# Minibinder variants against an AIDA repeat-containing protein

The target was an AIDA repeat-containing protein from Escherichia coli.

Target sequence: GNQYVHNGGTASDTVVNRDGWQLVNGGGLSGFTIVNQKGKLQVNAGGTATNVTLKQGGALVTSTAATVTGSNRLGNFAVENGKADGVVLESGGRLDVLEGHSAQKTRVDDGGTLAVSAGGKATGVTMTSGGALIADSGATVEGTNASGKFSID

Starting binder: GSIRVRVNVDPDDPDAIEERIFRPEDVPGGVLIVRVPPLVGWTAEFSVTQTGDGLRLEFRFLPN

A model of the two together, with the target as the first chain:
Amino acid sequence: GNQYVHNGGTASDTVVNRDGWQLVNGGGLSGFTIVNQKGKLQVNAGGTATNVTLKQGGALVTSTAATVTGSNRLGNFAVENGKADGVVLESGGRLDVLEGHSAQKTRVDDGGTLAVSAGGKATGVTMTSGGALIADSGATVEGTNASGKFSID
Amino acid sequence: GSIRVRVNVDPDDPDAIEERIFRPEDVPGGVLIVRVPPLVGWTAEFSVTQTGDGLRLEFRFLPN
């Protein structure tokens, strides 16, 4: 089903299935959300989601102004304090790396999007077929795809 | 500002790097769409759009 967590609200133990979503706005707090294939967890600036389980094919939509921690199919991931580590983006997932913020070890698979603003930095990006990368002038991105290394600056 | 993209174009040669630089004057009217013919191991479509003070590159790695 669908769930909206607003400022001052809390949610726990949500299961997000195909075509469902959980949206956590600034000041909202969510714990132990499981995102199954074709489900979506969106965490807006200032929102917090902890102990997230992101299953393969689930979509995480967030930015480096949010706090999102948990595990995905590759291991632990975290978005906190303006830094993202180990995030997997697929199936409509998106990470916005804001000015002055950074991301490392981001994987962008089919249907995922990594967007890096001017003054943002992303390193260790892995791009696979169907992934998308958006970079504003002033952004720095370093990564690999099927052909080898790429960079944008 | 401008955007500089460096991409390996030959998976068998790590030194085979091509560079492209996009500048605001290269994008009159605010949008340039470039479709890159398949490279060895790389198929790309990207657009360069003019933002207020700079450019935005959208780069999509396409399935073979």

All structures and binding effects described here were computed, and experiments might show something different.

1. The mutation W42E replaced a tryptophan in binder strand 4 that rested against target S147. Predicted binding was about the same, so the starting design remained the running best. The glutamate only grazed target T128, S129 and A146, suggesting that the ring's contact contributed little.

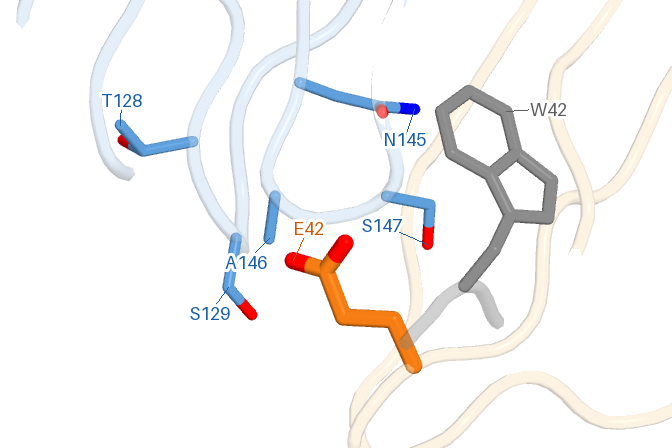
W42E near target T128, S129 and N145 to S147, with the old side chain gray, the new one orange and target residues blue. Only one of the repeated predictions is pictured each time, with dashes for its possible hydrogen bonds; the description keeps to bonds found in a majority of the models.

2. In binder strand 1, R4D reversed the charge of an arginine that met target D153 through packing, a salt bridge and a backbone hydrogen bond. The calculation showed no clear preference. The backbone bond survived despite the neighboring like charges, although binder F61 lost its bond to target G131. The salt bridge appeared dispensable.

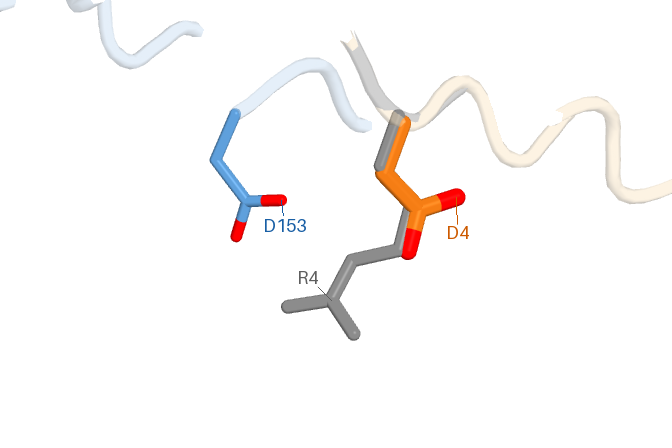
R4D beside target D153.

3. R60L substituted leucine for an arginine of binder strand 5 that lay against target A132. The modelled interface was neither better nor worse. Leucine kept that contact, which probably needed only the nonpolar part of either side chain.

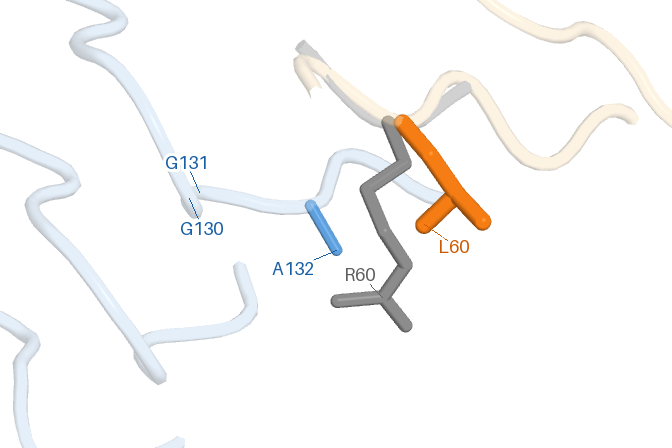
R60L with target G130, G131 and A132.

4. L55N placed a polar amide in binder strand 5, where the leucine's backbone hydrogen-bonded to target S137. The mutation was predicted to weaken binding and was dropped. The variant could not be placed reliably on the target, so contacts offered no explanation. The leucine side chain may have helped hold this end of the strand in position.

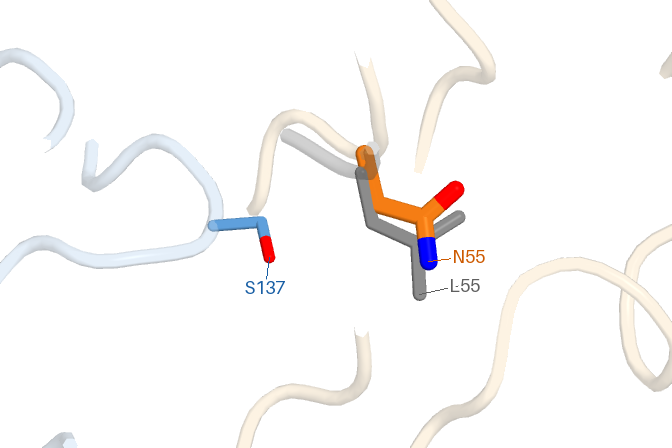
L55N near target S137.

5. F61H exchanged a strand 5 phenylalanine that touched target T128 and formed backbone bonds with G130 and G131. Predicted binding hardly changed. Histidine retained these contacts and also reached target M127, S129 and N145, while binder F59 met target M127. The wider contact brought no evident benefit.

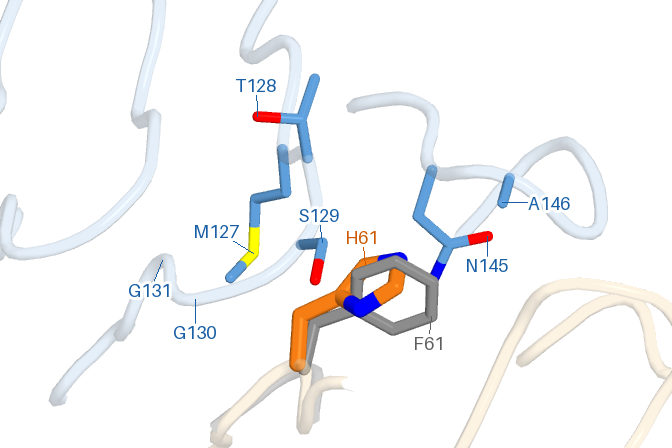
F61H among target M127 to G131, N145 and A146.

6. L57Y enlarged a strand 5 residue whose backbone paired with target A135. By the model, the variant was about as likely to bind as the running best. Tyrosine preserved the pairing and reached target I152, so there seemed to be room for an uncharged ring.

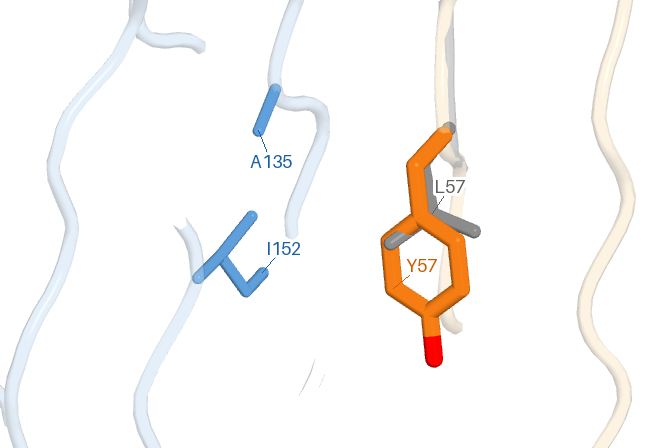
L57Y with target A135 and I152.

7. R56M removed the charge from a strand 5 arginine that lay on target I134 and formed a salt bridge with D136. The calculation disfavored it, leaving the starting design in place. No dependable bound arrangement emerged. Loss of the salt bridge was a plausible cause, since methionine can mimic arginine's nonpolar stem but cannot pair with a carboxylate.

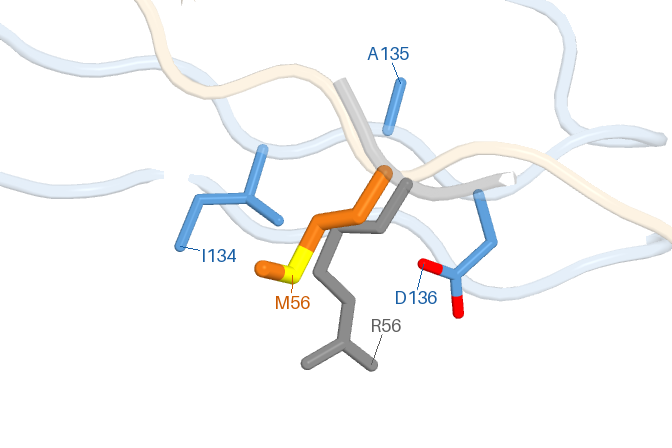
R56M laid onto the earlier design's pose, with target I134, A135 and D136.

8. E58I replaced a strand 5 glutamate that contacted target I134. The variant was predicted to bind better and became the running best. Isoleucine touched the same residue, probably giving it a more suitable hydrophobic partner. The preference of β-branched side chains for strands may also have helped.

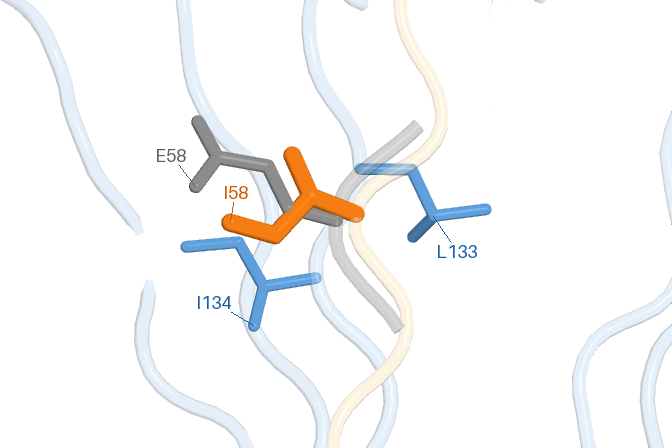
E58I beside target L133 and I134.

9. On the E58I background, L57R introduced a charge where the binder backbone paired with target A135. This variant was far less likely to bind, by the model, and was discarded. Its placement on the target was uncertain. Because leucine and tyrosine were both accepted, a charge near the nonpolar target I152 seemed a likelier problem than size alone.

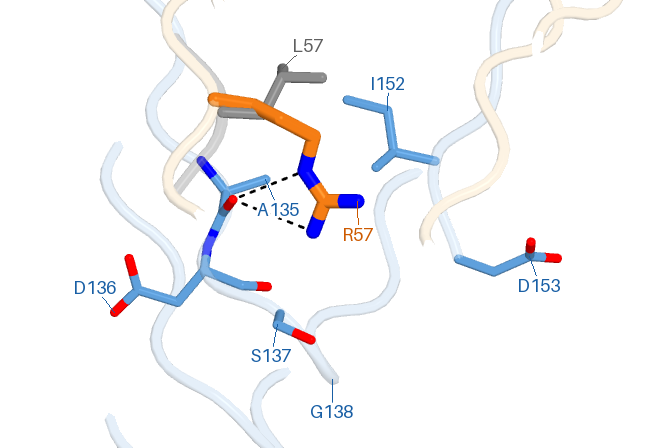
L57R with target A135 to G138, I152 and D153.

10. W42R changed the strand 4 tryptophan, which now touched target A146 and S147. The calculation rated it level with the running best. Arginine kept only the A146 contact. With either charge tolerated, binder position 42 appeared to have no strict side-chain requirement.

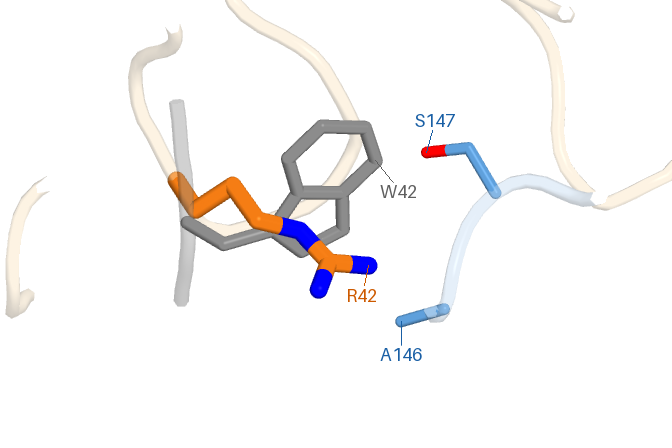
W42R near target A146 and S147.

11. P38L replaced a proline in binder strand 3 that had no consistent contact with the target. The modelled interface improved greatly, and the mutation was carried forward with E58I. Leucine reached target S147. Binder G1 gained a hydrogen bond to target S137, and binder W42 and F59 met target S129 and M127, respectively. Meanwhile, W42 left target S147 and binder F61 lost its bond to target G131. Both the added packing and the removal of proline, which fits strands poorly, could have contributed.

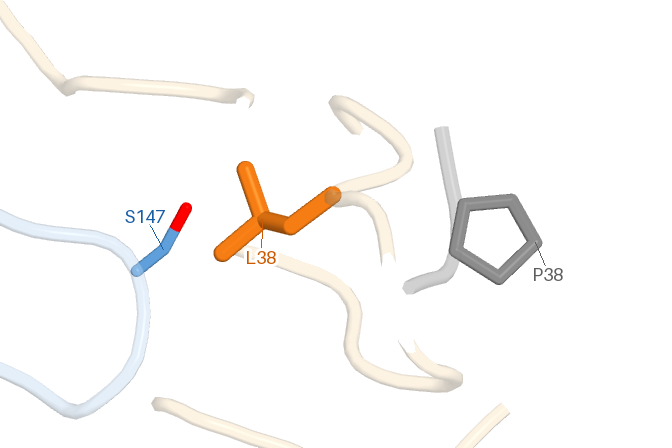
P38L near target S147, with the old binder laid onto the new pose.

12. L38Y put an aromatic ring in place of the new leucine lying against target S147. The variant was predicted to bind worse, so leucine stayed. Tyrosine still touched S147, and binder L57 gained contact with target I152. These contacts did not explain the decline, though a smaller aliphatic group may simply have fitted better.

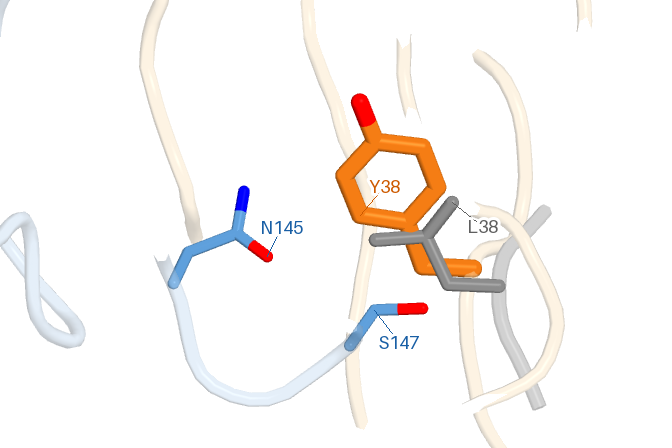
L38Y with target N145 and S147.

13. I58W enlarged the binder residue resting on target I134. Predicted binding held steady, and isoleucine was retained. Tryptophan covered target A132 as well as I134, and binder V40 met target S147. Together with step 8, this suggested that hydrophobic character mattered more here than size.

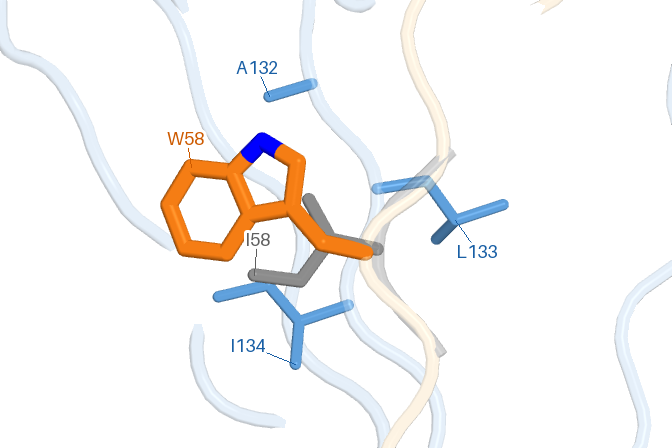
I58W beside target A132, L133 and I134.

14. In binder strand 1, I3W replaced an isoleucine that touched target S137. The modelled interface deteriorated sharply, and the mutation was rejected. Tryptophan contacted target A135, D136, S137 and I152, and binder V40 and L57 also gained packing. However, binder G1 lost its bond to target S137, and binder R4 lost its packing and salt bridge with target D153. The bulky ring may have distorted this end of the interface, as step 2 argued against the salt bridge being the sole cause.

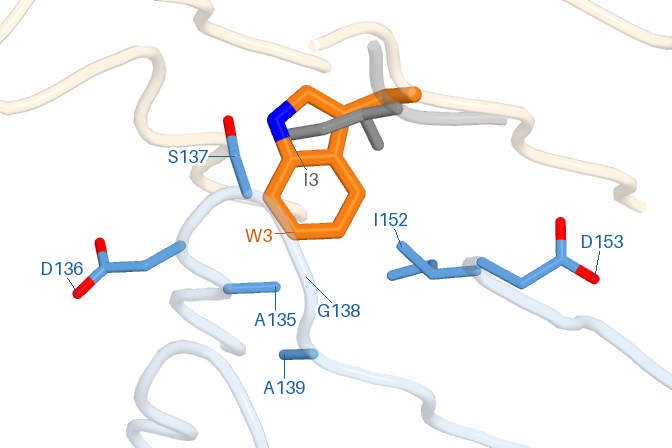
I3W among target A135 to A139, I152 and D153.

15. S2M lengthened a binder loop residue that only brushed target S137 and D153. There was no appreciable effect on predicted binding. Methionine remained just as marginal to both residues, consistent with a position at the rim of the interface.

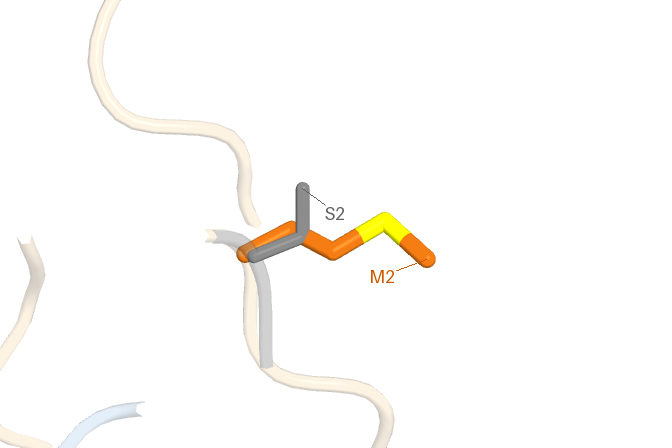
S2M, with no target residue close enough to be drawn.

16. L55F introduced a ring at the strand 5 position whose backbone bonded to target S137. It was strongly disfavored by the calculation and was not kept. Those bonds persisted, while binder D10 and V40 gained contacts with target S147, and binder W42 with target A146. Binder G1 lost its bond to target S137, and binder F61 left target A146. Since asparagine had also fared poorly, the position probably needed leucine's shape as well as its hydrophobicity.

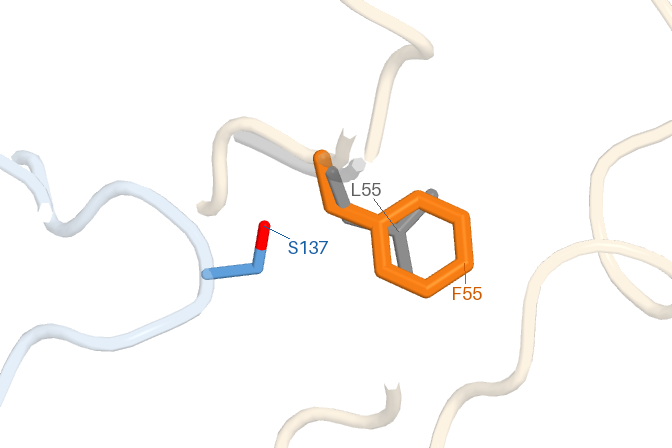
L55F near target S137.

17. N8L replaced a strand 1 asparagine that touched target S147 and G148 and made backbone hydrogen bonds to S147 and K149. The variant was predicted to bind about as well as the running best. Leucine kept both bonds and the G148 contact, while packing against target S147 was lost here and gained at binder V40. The amide therefore seemed unnecessary.

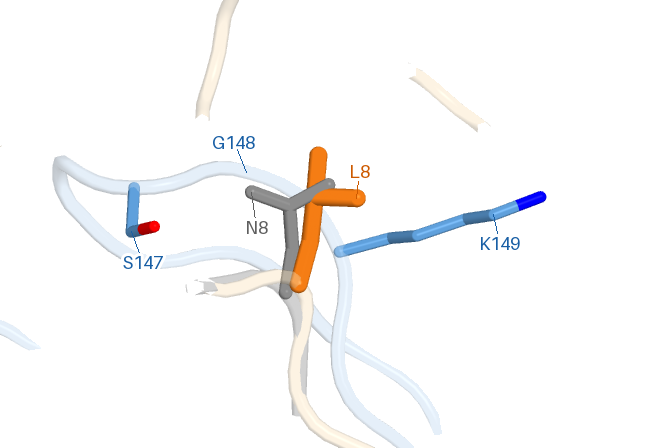
N8L with target S147, G148 and K149.

18. F59L shortened a strand 5 residue that contacted target M127, L133 and F150 and paired with the L133 backbone. The mutation was predicted to strengthen binding and joined the running best. Leucine kept all but the M127 contact. Binder V40 gained target S147 and binder W42 gained target T128 and N145, whereas binder F61 left target T128 and A146. The smaller hydrophobic side chain may have let its neighbors settle more comfortably.

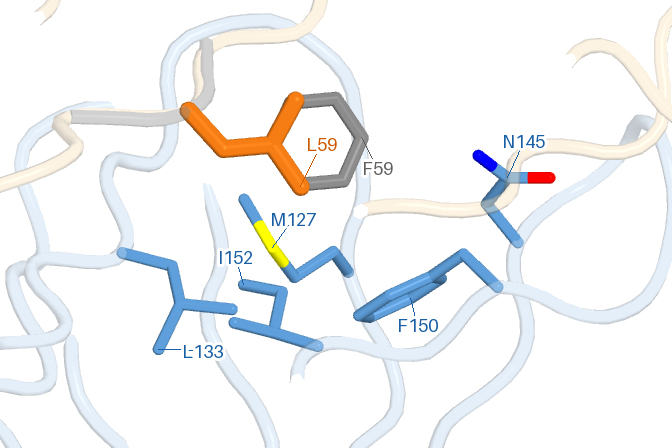
F59L among target M127, L133, N145, F150 and I152.

19. G54K added a charged side chain to a binder loop at a point of only faint contact with target S137. The calculation did not distinguish it from the running best, which was retained. Lysine likewise scarcely reached S137. Binder G1 lost its bond to that residue and binder P63 left target S129, suggesting that neither contact was essential.

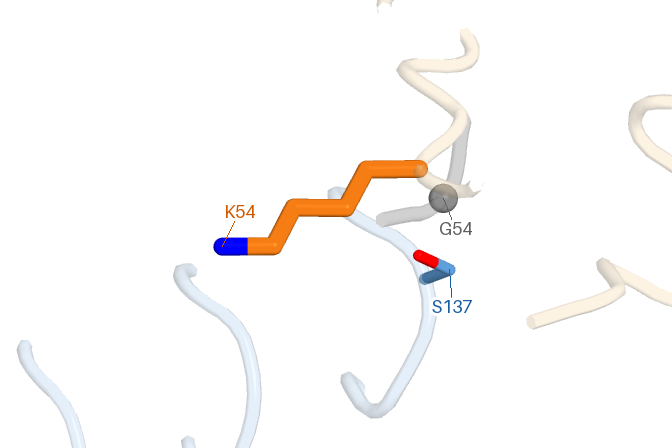
G54K near target S137.

The best design in the series was P38L+E58I+F59L. It was predicted to bind far better than the start, and its interface was modelled with confidence.

Final binder: GSIRVRVNVDPDDPDAIEERIFRPEDVPGGVLIVRVPLLVGWTAEFSVTQTGDGLRLILRFLPN

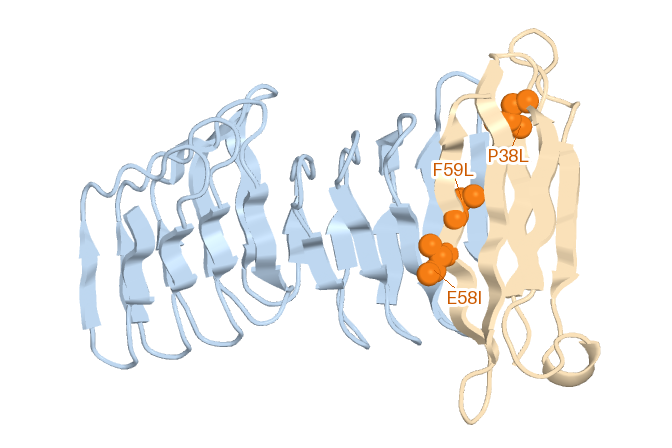
The final complex, with the target pale blue, the binder pale orange and the side chains that differ from the start as orange spheres.

The predictions favored a binder that pairs backbones with two target strands. Binder residues 4, 6 and 8 bonded to target D153, S151 and K149, and binder residues 55, 57, 59 and 61 to target S137, A135, L133 and G130. On this framework, the preferred side chains were mostly aliphatic: leucine at 59 against target L133 and F150, leucine at 38 against target S147, leucine at 55, and isoleucine at 3. Position 58 favored a hydrophobic partner for target I134, either isoleucine or tryptophan, and position 56 favored arginine opposite target D136.

The calculations argued against tryptophan at binder position 3, proline or tyrosine at 38, asparagine or phenylalanine at 55, methionine at 56 and arginine at 57. Positions 2, 4, 8, 42, 54, 60 and 61 tolerated the mutations tried. Larger rings often added contacts without improving predicted binding, so fit appeared to matter more than reach.